Engineer: The target is a cupin from an Acidobacteriota bacterium, possibly one domain of the full protein. Its sequence is: MMSRKIVAGSRALIAQVYLKQGALVPLHAHESEQLTYVLQGSLRVVVDGEEAIVRAGEVVHIPSGIAHQAEALADTLELDVFSPVREDWLVDRLDGDG
The starting binder is a nanobody, numbered straight along its chain. Its sequence is: QVQLQESGGGLVQPGGSLRLSCAASGSVSRYSDMGWYRQAPGKQREPVAISNSGGSTYYAEPVKGRFTISRDNAQNKVYLQMNSLKPEDTAVYYCWLWDHARFSVSWGQGTQVTVSS

Here is the predicted structure of the unmutated complex.
């Protein structure tokens, strides 16, 4: 249903994310601020309880710590930008507290 | 592969309480969030409560003050204490697990909660 490719700098991370139609990224929150730019397809996002449809060429902003979820309405290719870097996306599951 | 098993659903009167449990088995990452979604007949699946791997919690607006999520990391279980239940809480409740390190989501099969007089 989902896959990603990641490049990270010291202060920012970009991920190319592919979601098959119907994939649901469950409601969650993280410290890193997020910008999601839809390249192809469309997403139904809920950010802080507010629903929006984000289509190709559009960007949604998710402030630090704000709960959000996303559902792919079609096969969707998106860029997710995070600042600061999402450490949980860079560290294998071995040492999350360190 | 993580497998999830819900329990604790049932029939309860308005104003009553239920406690749902969800056990995760298999290779559970410490970078996993767990929580609950629900789906009423004819409606889309909606979030209920989240327990982040770091211990933070989030609640959907309709359940704030009535539901409490808790988590036992040693046993890889998550619980949903549901108080002051209302007929609109009637739904199938799904446990889920989001593994950030593996970039994967797992869902349980669901447990029915029915609130009816």
């Amino acid at each position: 249903m989902m896959s990603r490719k990641i490049v990270a700098g010291s202060r920012a991370l970009i991920a190319q994310v592919y979601l098959k139609q119907g994939a649901l990224v469950p409601l969650h929150a993280h410290e890193s601020e997020q910008l999601t730019y839809v390249l192809q397809g469309s997403l139904r996002v809920v950010v802080d309880g507010e629903e929006a449809i984000v289509r190709a060429g559009e960007v949604v902003h998710i402030p630090s710590g704000i709960a959000h979820q996303a559902e792919a309405l079609a096969d969707t290719l998106e860029l997710d930008v995070f600042s600061p870097v999402r450490e949980d996306w860079l560290v294998d599951r071995l040492d999350g507290d360190g | 592969q993580v497998q999830l098993q819900e329990s604790g659903g049932g029939l309860v009167q308005p104003g009553g309480s239920l406690r749902l449990s969800c056990a995760a088995s298999g290779s559970v990452s410490r970078y996993s969030d767990m929580g609950w979604y629900r789906q009423a007949p004819g409606k889309q699946r909606e979030p209920v409560a989240i327990s982040n791997s770091g211990g933070s919690t989030y609640y959907a607006e309709p359940v704030k003050g009535r539901f409490t999520i808790s988590r036992d990391n040693a046993q890889n279980k998550v619980y949903l204490q549901m108080n002051s239940l209302k007929p609109e809480d009637t739904a199938v409740y799904y446990c889920w697990l989001w593994d950030h390190a593996r970039f994967s989501v797992s869902w349980g099969q669901g447990t029915q909660v029915t609130v009816s007089s």
Where does it sit on the target?

Analyst: Everything I describe, structures and outcomes alike, is computed; nothing here has been measured. In the model, the nanobody covers a mixed patch of the target. Strand residues Met2, Ser3, Arg4, Val17 and Leu24 lie beside a loop running through Pro26, Leu27 and His28, and a helix adds Asp88, Trp89 and Val91. Much of that surface is nonpolar, with charged residues among it.

Engineer: Which binder residues meet it?

Analyst: CDR3 does the most. Binder Phe103 touches Met2, Ser3, Arg4, Val17 and Trp89, while Val105 rests against Met2 and Pro26. His100 reaches Asp88, Trp89 and Arg86, and the backbones of His100 and Ala101 both hydrogen-bond to Arg4. Ile50 in CDR2 covers Leu27, and Tyr31 in CDR1 meets Asp88 and Val91. The framework helps too: Tyr37 contacts Leu24 and Pro26, and its side chain hydrogen-bonds to Gln69 and to the backbone of Leu27.

Engineer: Start with Y31L/W98L, one swap in CDR1 and one in CDR3. Would it disrupt binding to the target?

Analyst: No, the predicted binding improves, and this variant becomes the best design so far. Leu31 keeps Tyr31's contacts with target Asp88 and Val91. Trp98 touched Met2, whereas Leu98 meets His28, and binder Trp107 picks up Pro26. The smaller Leu98 may simply fit better beside the loop, but the swaps came together, so neither earns the credit alone.

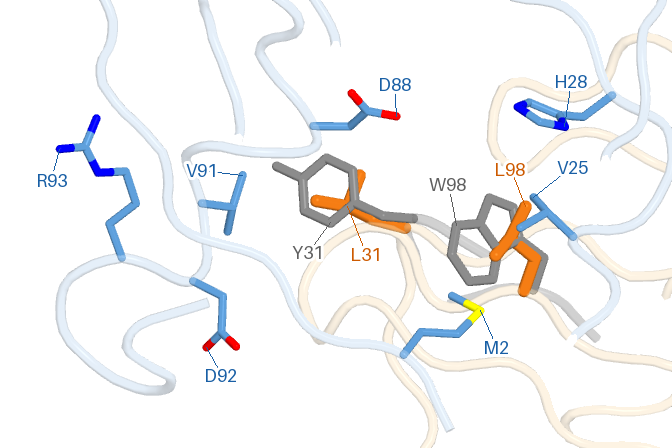
Y31L and W98L, with the old side chains in gray, the new ones in orange and target residues including Met2, His28, Asp88 and Val91 in blue. Dashes in these pictures mark polar contacts in a single prediction; the discussion ignores those that don't recur across predictions.

Engineer: Next is Y58W, at the edge of CDR2. Does this variant outperform the best design so far?

Analyst: Yes, it is predicted to outperform it, and it takes over as the best design so far. Tyr58 touched target Leu27 and Ala67; Trp58 keeps Leu27 and gives up Ala67. This is a single swap, so the gain belongs to it. A likely reason is that tryptophan offers a larger nonpolar surface to Leu27.

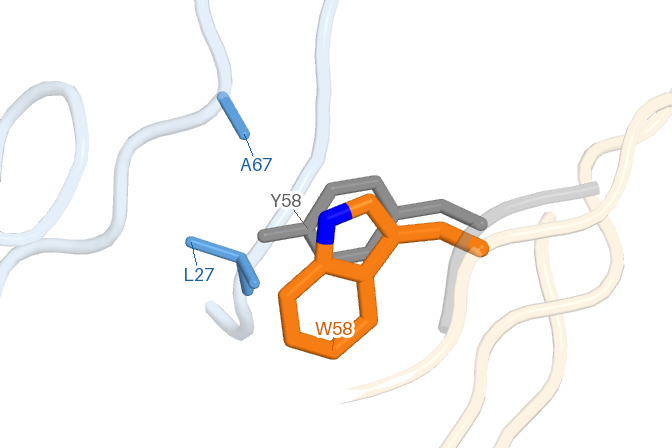
Y58W beside target residues Leu27 and Ala67.

Engineer: Now two neighbors in CDR3, R102L/F103E. Imagine a version that differs from the best design so far only by these. How would its affinity compare?

Analyst: Far lower, by prediction, so the best design so far stays. Arg102 has only a fleeting contact with target Arg4, and Leu102 is no different. The visible loss is at 103, where Phe103's broad contact with Met2, Ser3, Arg4, Val17 and Trp89 shrinks to a light brush with Met2 and Arg4. A charged glutamate probably suits this largely nonpolar spot poorly, though the pair doesn't isolate it.

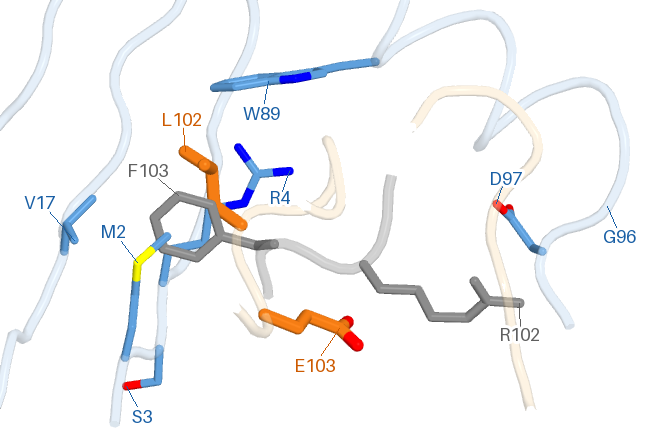
R102L and F103E, with target residues including Met2, Arg4, Val17 and Trp89.

Engineer: Return to 58 with W58F, which keeps an aromatic ring there. Would that disrupt binding?

Analyst: Yes, binding is predicted to weaken plainly, and Trp58 stays. Trp58 rests on target Leu27, while Phe58 makes no lasting contact with the target at all. Phenylalanine is smaller, which may be why it loses Leu27. Being aromatic is evidently not enough here.

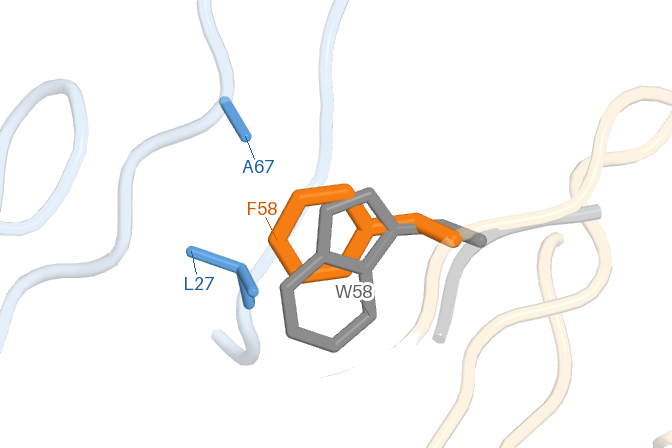
W58F beside target residues Leu27 and Ala67.

Engineer: Take L98Y in CDR3, a larger and more polar side chain. Does it outperform the best design so far?

Analyst: No, the two are predicted to perform about alike, so the best design so far is kept. Leu98 touches target Val25, Pro26 and His28, and Tyr98 touches the same three. Elsewhere, His100 loses its contact with target Asp88, while binder Gln44 gains one with target Arg44. The unchanged local contacts fit the level result.

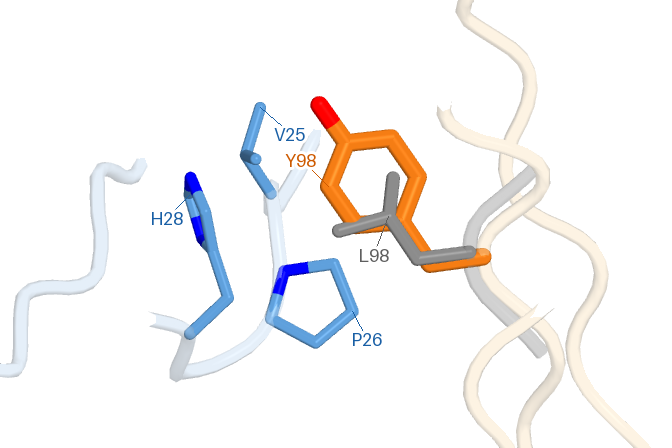
L98Y beside target residues Val25, Pro26 and His28.

Engineer: W58Y/A101R puts tyrosine back at 58 and a long, positively charged side chain in CDR3. How would its affinity compare with the best design so far?

Analyst: Lower, by prediction, so neither swap is carried forward. Tyr58 now meets target Ala29 instead of Leu27. Arg101 still makes the backbone hydrogen bond to target Arg4 that Ala101 made. Tyr37 loses its packing against Gln69, and His100 its contact with His28. Losing Leu27 again may account for part of the drop, but what Arg101 contributes can't be separated.

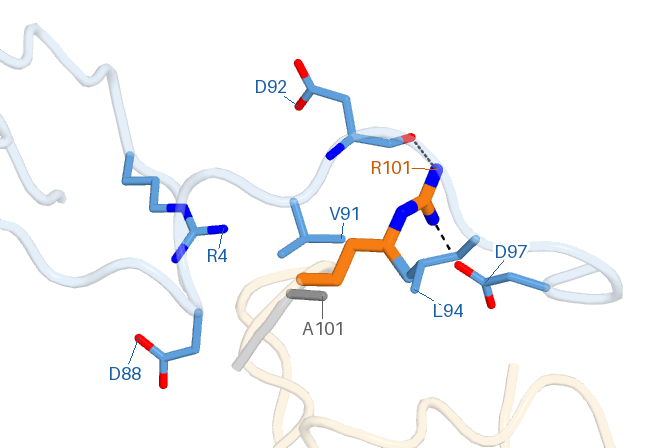
A101R, with target residues including Arg4, Asp88, Val91 and Asp92.

Engineer: V105S trades a nonpolar CDR3 side chain for a small polar one. Would it disrupt binding?

Analyst: Yes, badly, according to the prediction, and Val105 stays. Val105 sits against target Met2 and Pro26. With Ser105 the model no longer settles on a trustworthy binding position, so there are no new contacts to read. Serine is smaller and more polar, so it likely gives these two nonpolar residues too little to hold. This swap stands alone, so the loss is its own.

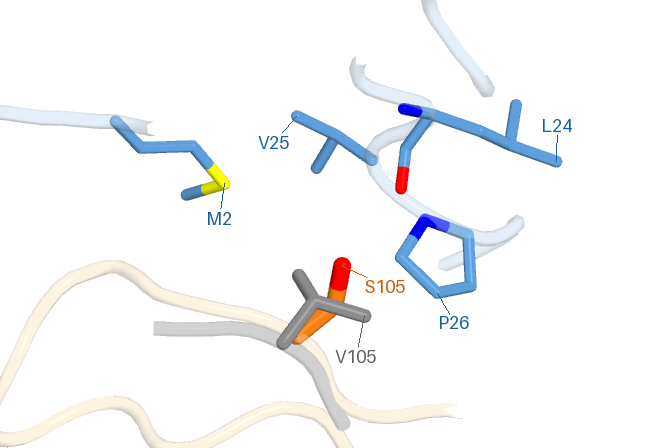
V105S laid onto the earlier design's pose, with target residues Met2, Leu24, Val25 and Pro26.

Engineer: S27G/A101S makes two small changes, in CDR1 and CDR3. Does this variant outperform the best design so far?

Analyst: No, it is predicted to underperform, and the best design so far remains. Neither Ser27 nor Gly27 has a lasting contact with the target. Ser101 keeps the backbone hydrogen bond to target Arg4. The contacts don't explain the loss, and the pair doesn't show which swap causes it.

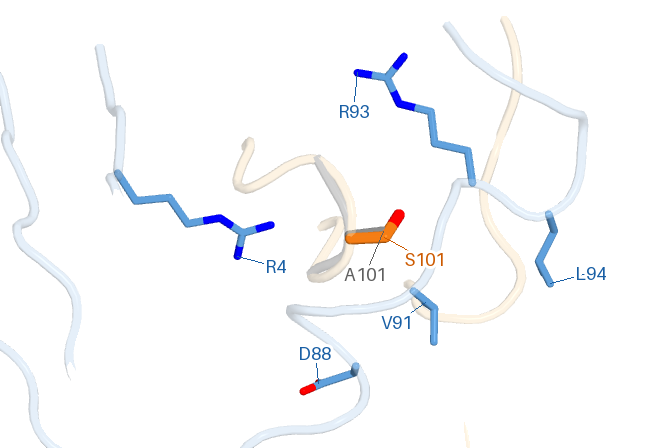
A101S, with target residues including Arg4, Asp88 and Val91.

Engineer: D33Y/F103Y changes CDR1 and the CDR3 phenylalanine. How would its affinity compare?

Analyst: Far lower, by prediction, and the best design so far is unchanged. Asp33 only grazes target His28, while Phe103 holds its five target residues: Met2, Ser3, Arg4, Val17 and Trp89. The variant yields no reliable pose. Tyrosine is close to phenylalanine but adds a polar hydroxyl, which may be unwelcome at 103, though D33Y could equally share the blame.

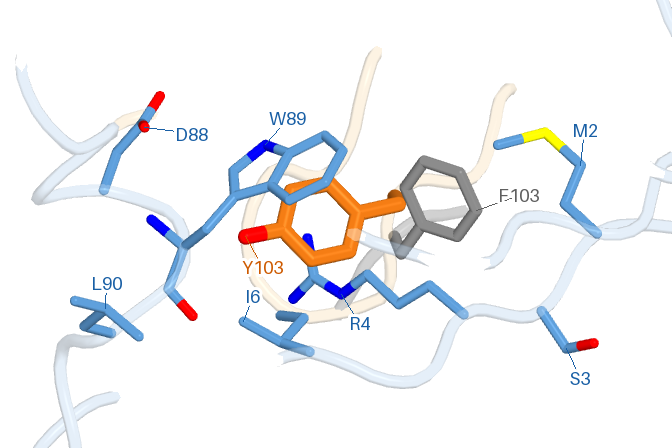
F103Y laid onto the earlier design's pose, with target residues including Met2, Arg4, Asp88 and Trp89.

Engineer: L98I/S104M keeps 98 nonpolar and makes 104 nonpolar too. Would it disrupt binding?

Analyst: No, predicted binding looks undisturbed, but without a gain the best design so far stays. Ile98 keeps target Pro26 and His28 and drops Val25. Ser104 and Met104 both do no more than skim Met2. The modest change in contacts fits the flat outcome.

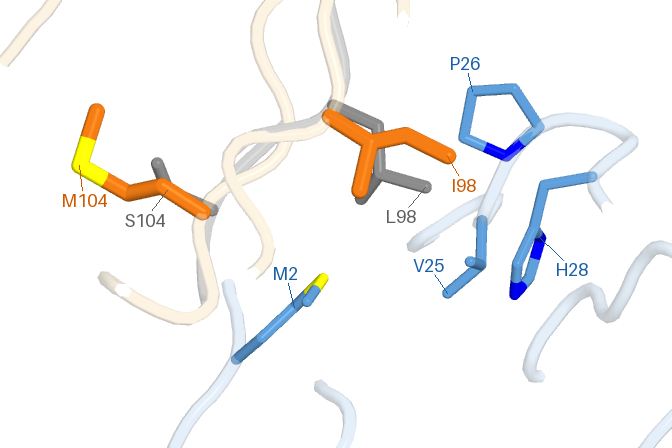
L98I and S104M, with target residues Met2, Val25, Pro26 and His28.

Engineer: S104R puts a positive charge at that same CDR3 position. Does it outperform the best design so far?

Analyst: No, they are expected to perform alike, so Ser104 is retained. Arg104 makes the same slight contact with target Met2 that Ser104 did. A side chain that meets so little of the target probably has little influence, even when it gains size and charge.

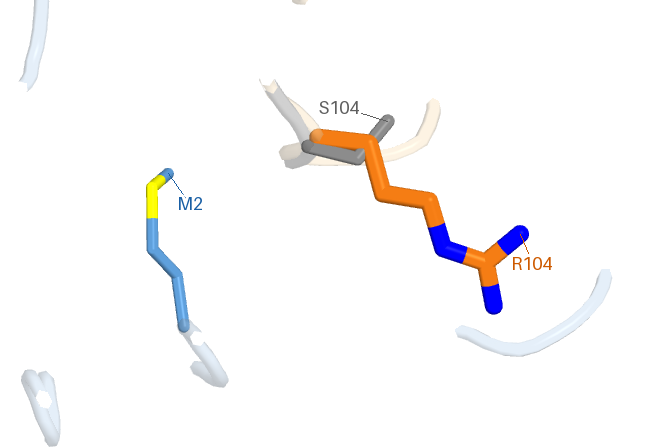
S104R beside target residue Met2.

Engineer: A101G/R102P alters two adjacent CDR3 residues. How would its affinity compare with the best design so far?

Analyst: Far lower, by prediction, so both original residues stay. Gly101 keeps the backbone hydrogen bond to target Arg4, but Pro102 loses Arg102's slight touch on it. Nearby, Leu98 and His100 both let go of target His28. His100 also trades its hydrogen bond to Arg86 for one to Trp89. Glycine loosens a backbone and proline stiffens it, so a disturbed loop is a plausible cause, with the two shares unknown.

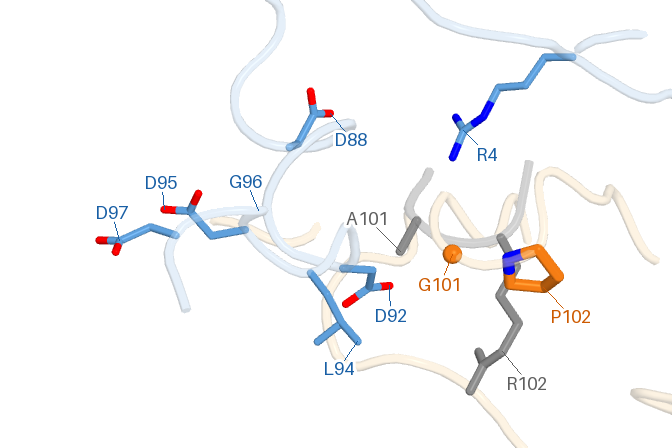
A101G and R102P, with target residues including Arg4, Asp88, Asp92 and Asp95.

Engineer: I50E/H100K puts a negative charge in CDR2 and a positive one in CDR3. Would it disrupt binding?

Analyst: Yes, severely, by prediction, and the best design so far holds. Ile50 covers target Leu27. His100 hydrogen-bonds to Arg4 through its backbone and to Arg86, and also touches His28 and Asp88. The variant gives no dependable pose. Glu50 would set a charge against nonpolar Leu27, and Lys100 another near Arg86; either could hurt, and the pair can't say which does.

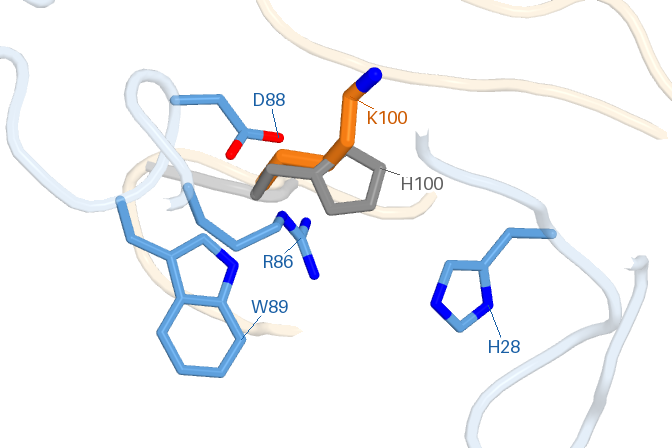
H100K laid onto the earlier design's pose, with target residues His28, Arg86, Asp88 and Trp89.

Engineer: W58R/V105I combines a charged side chain at 58 with a slightly larger nonpolar one at 105. Does it outperform the best design so far?

Analyst: No, it is predicted to fall far short, so Trp58 and Val105 remain. Trp58 rests on target Leu27, and Val105 on Met2 and Pro26. Here, too, the model finds no convincing pose. Arginine's charge is a poor match for Leu27, a likely part of the problem, but V105I isn't cleared by this test.

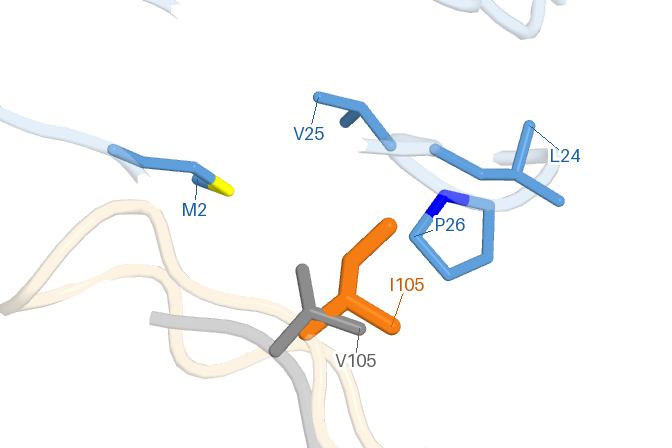
V105I laid onto the earlier design's pose, with target residues Met2, Leu24, Val25 and Pro26.

Engineer: S27R/V105L also enlarges 105, with a positive charge added in CDR1. How would its affinity compare?

Analyst: Lower, by prediction, and the best design so far stands. Leu105 keeps target Met2 and Pro26 and even adds Met1. Arg27 makes only passing contact with Asp95 and Gly96, and His100 loses His28. More contact at 105 brings no predicted benefit, and the contacts don't settle why.

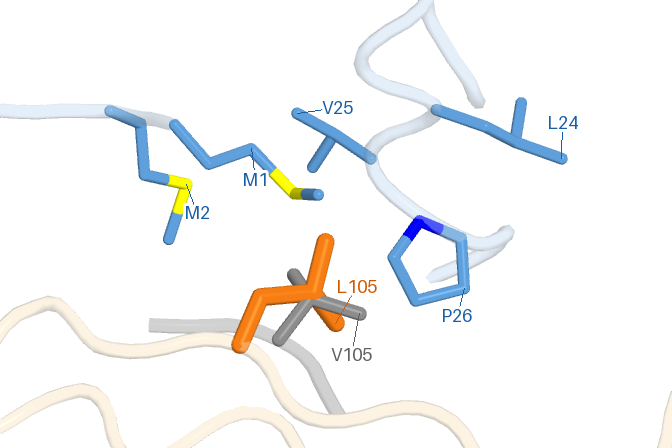
V105L, with target residues Met1, Met2, Leu24, Val25 and Pro26.

Engineer: L98I/F103W repeats the isoleucine at 98 and puts a larger aromatic at 103. Would it disrupt binding?

Analyst: Yes, predicted binding drops sharply, so Leu98 and Phe103 stay. Trp103 touches the same five target residues as Phe103. Ile98 drops Val25, as before, and His100 loses His28. Since L98I was tolerated alongside S104M, suspicion falls on Trp103, perhaps because it is bulkier, but that remains an inference.

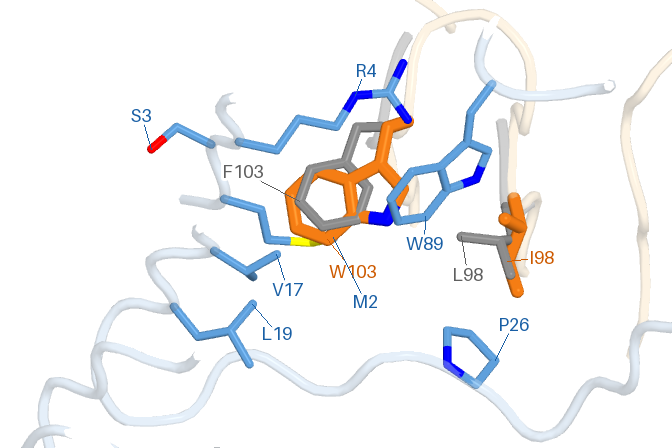
L98I and F103W, with target residues including Met2, Arg4, Val17 and Trp89.

Engineer: L31Y/I50H restores the starting tyrosine in CDR1 and puts a polar ring in CDR2. Does this variant outperform the best design so far?

Analyst: Yes, it is predicted to outperform it, and it becomes the best design so far. Tyr31 meets target Asp88 and Val91, just as Leu31 did. Ile50 only packed against Leu27; the His50 side chain hydrogen-bonds to Leu27's backbone and also touches His28. His100 gives up His28 in turn. That new hydrogen bond, which isoleucine's side chain can't make, is a plausible source of the gain, but the swaps weren't separated.

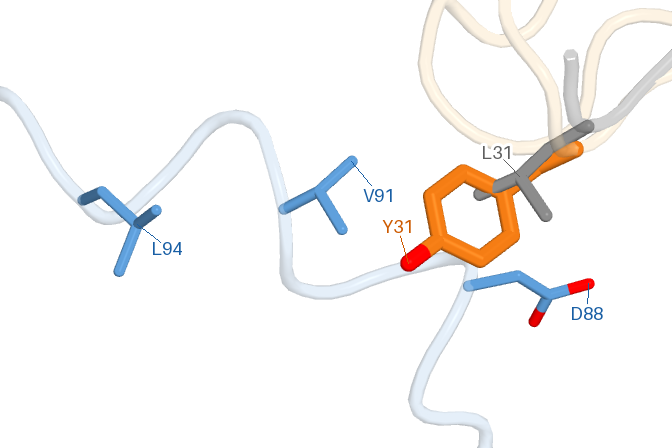
L31Y, with target residues Asp88, Val91 and Leu94.

Engineer: Which design comes out on top overall?

Analyst: That one. It differs from the start by I50H, Y58W and W98L, with Tyr31 back in place. It is predicted to bind far better than the starting design, and the model is confident of its pose. Whether it binds in reality is unknown. Its sequence is: QVQLQESGGGLVQPGGSLRLSCAASGSVSRYSDMGWYRQAPGKQREPVAHSNSGGSTWYAEPVKGRFTISRDNAQNKVYLQMNSLKPEDTAVYYCWLLDHARFSVSWGQGTQVTVSS

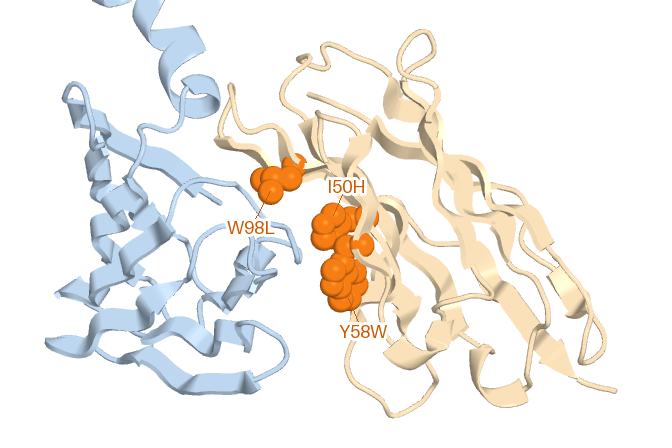
The whole complex, with the target in pale blue, the binder in pale orange and the side chains that differ from the start as orange spheres.

Engineer: So what does this target want from a binder?

Analyst: The predictions favor a snug nonpolar core in CDR3. Position 103 should stay phenylalanine, facing Met2, Ser3, Arg4, Val17 and Trp89: glutamate, tyrosine and tryptophan all came with large losses, though always beside a second swap. Position 105 favors valine against Met2 and Pro26. Serine fails there by itself, while leucine and isoleucine appear only in losing pairs.

Engineer: And around the Leu27 loop?

Analyst: Position 58 favors tryptophan on Leu27. Tyrosine and phenylalanine are each weaker in single-swap comparisons, and arginine sits in a pair that fails badly. At 50, histidine looks promising for its hydrogen bond to Leu27's backbone, and glutamate looks risky, but both were tested in pairs. Framework Tyr37, Pro47 and Trp107 also support this region and were never varied.

Engineer: Where is there freedom, and where is caution due?

Analyst: Position 98 accepts leucine or tyrosine about equally, and probably isoleucine. Position 104 tolerates arginine, and apparently methionine, so neither is an obvious place to seek gains. Position 31 can meet Asp88 and Val91 as tyrosine or leucine. Keep His100, which links to Arg4, Arg86 and Asp88, and the small Ala101 beside it; every change tried at either came in a losing pair, so that advice is tentative. Above all, avoid putting charge or extra polarity where the binder meets Leu27, Met2 and Pro26, and don't assume that more contact means better predicted binding.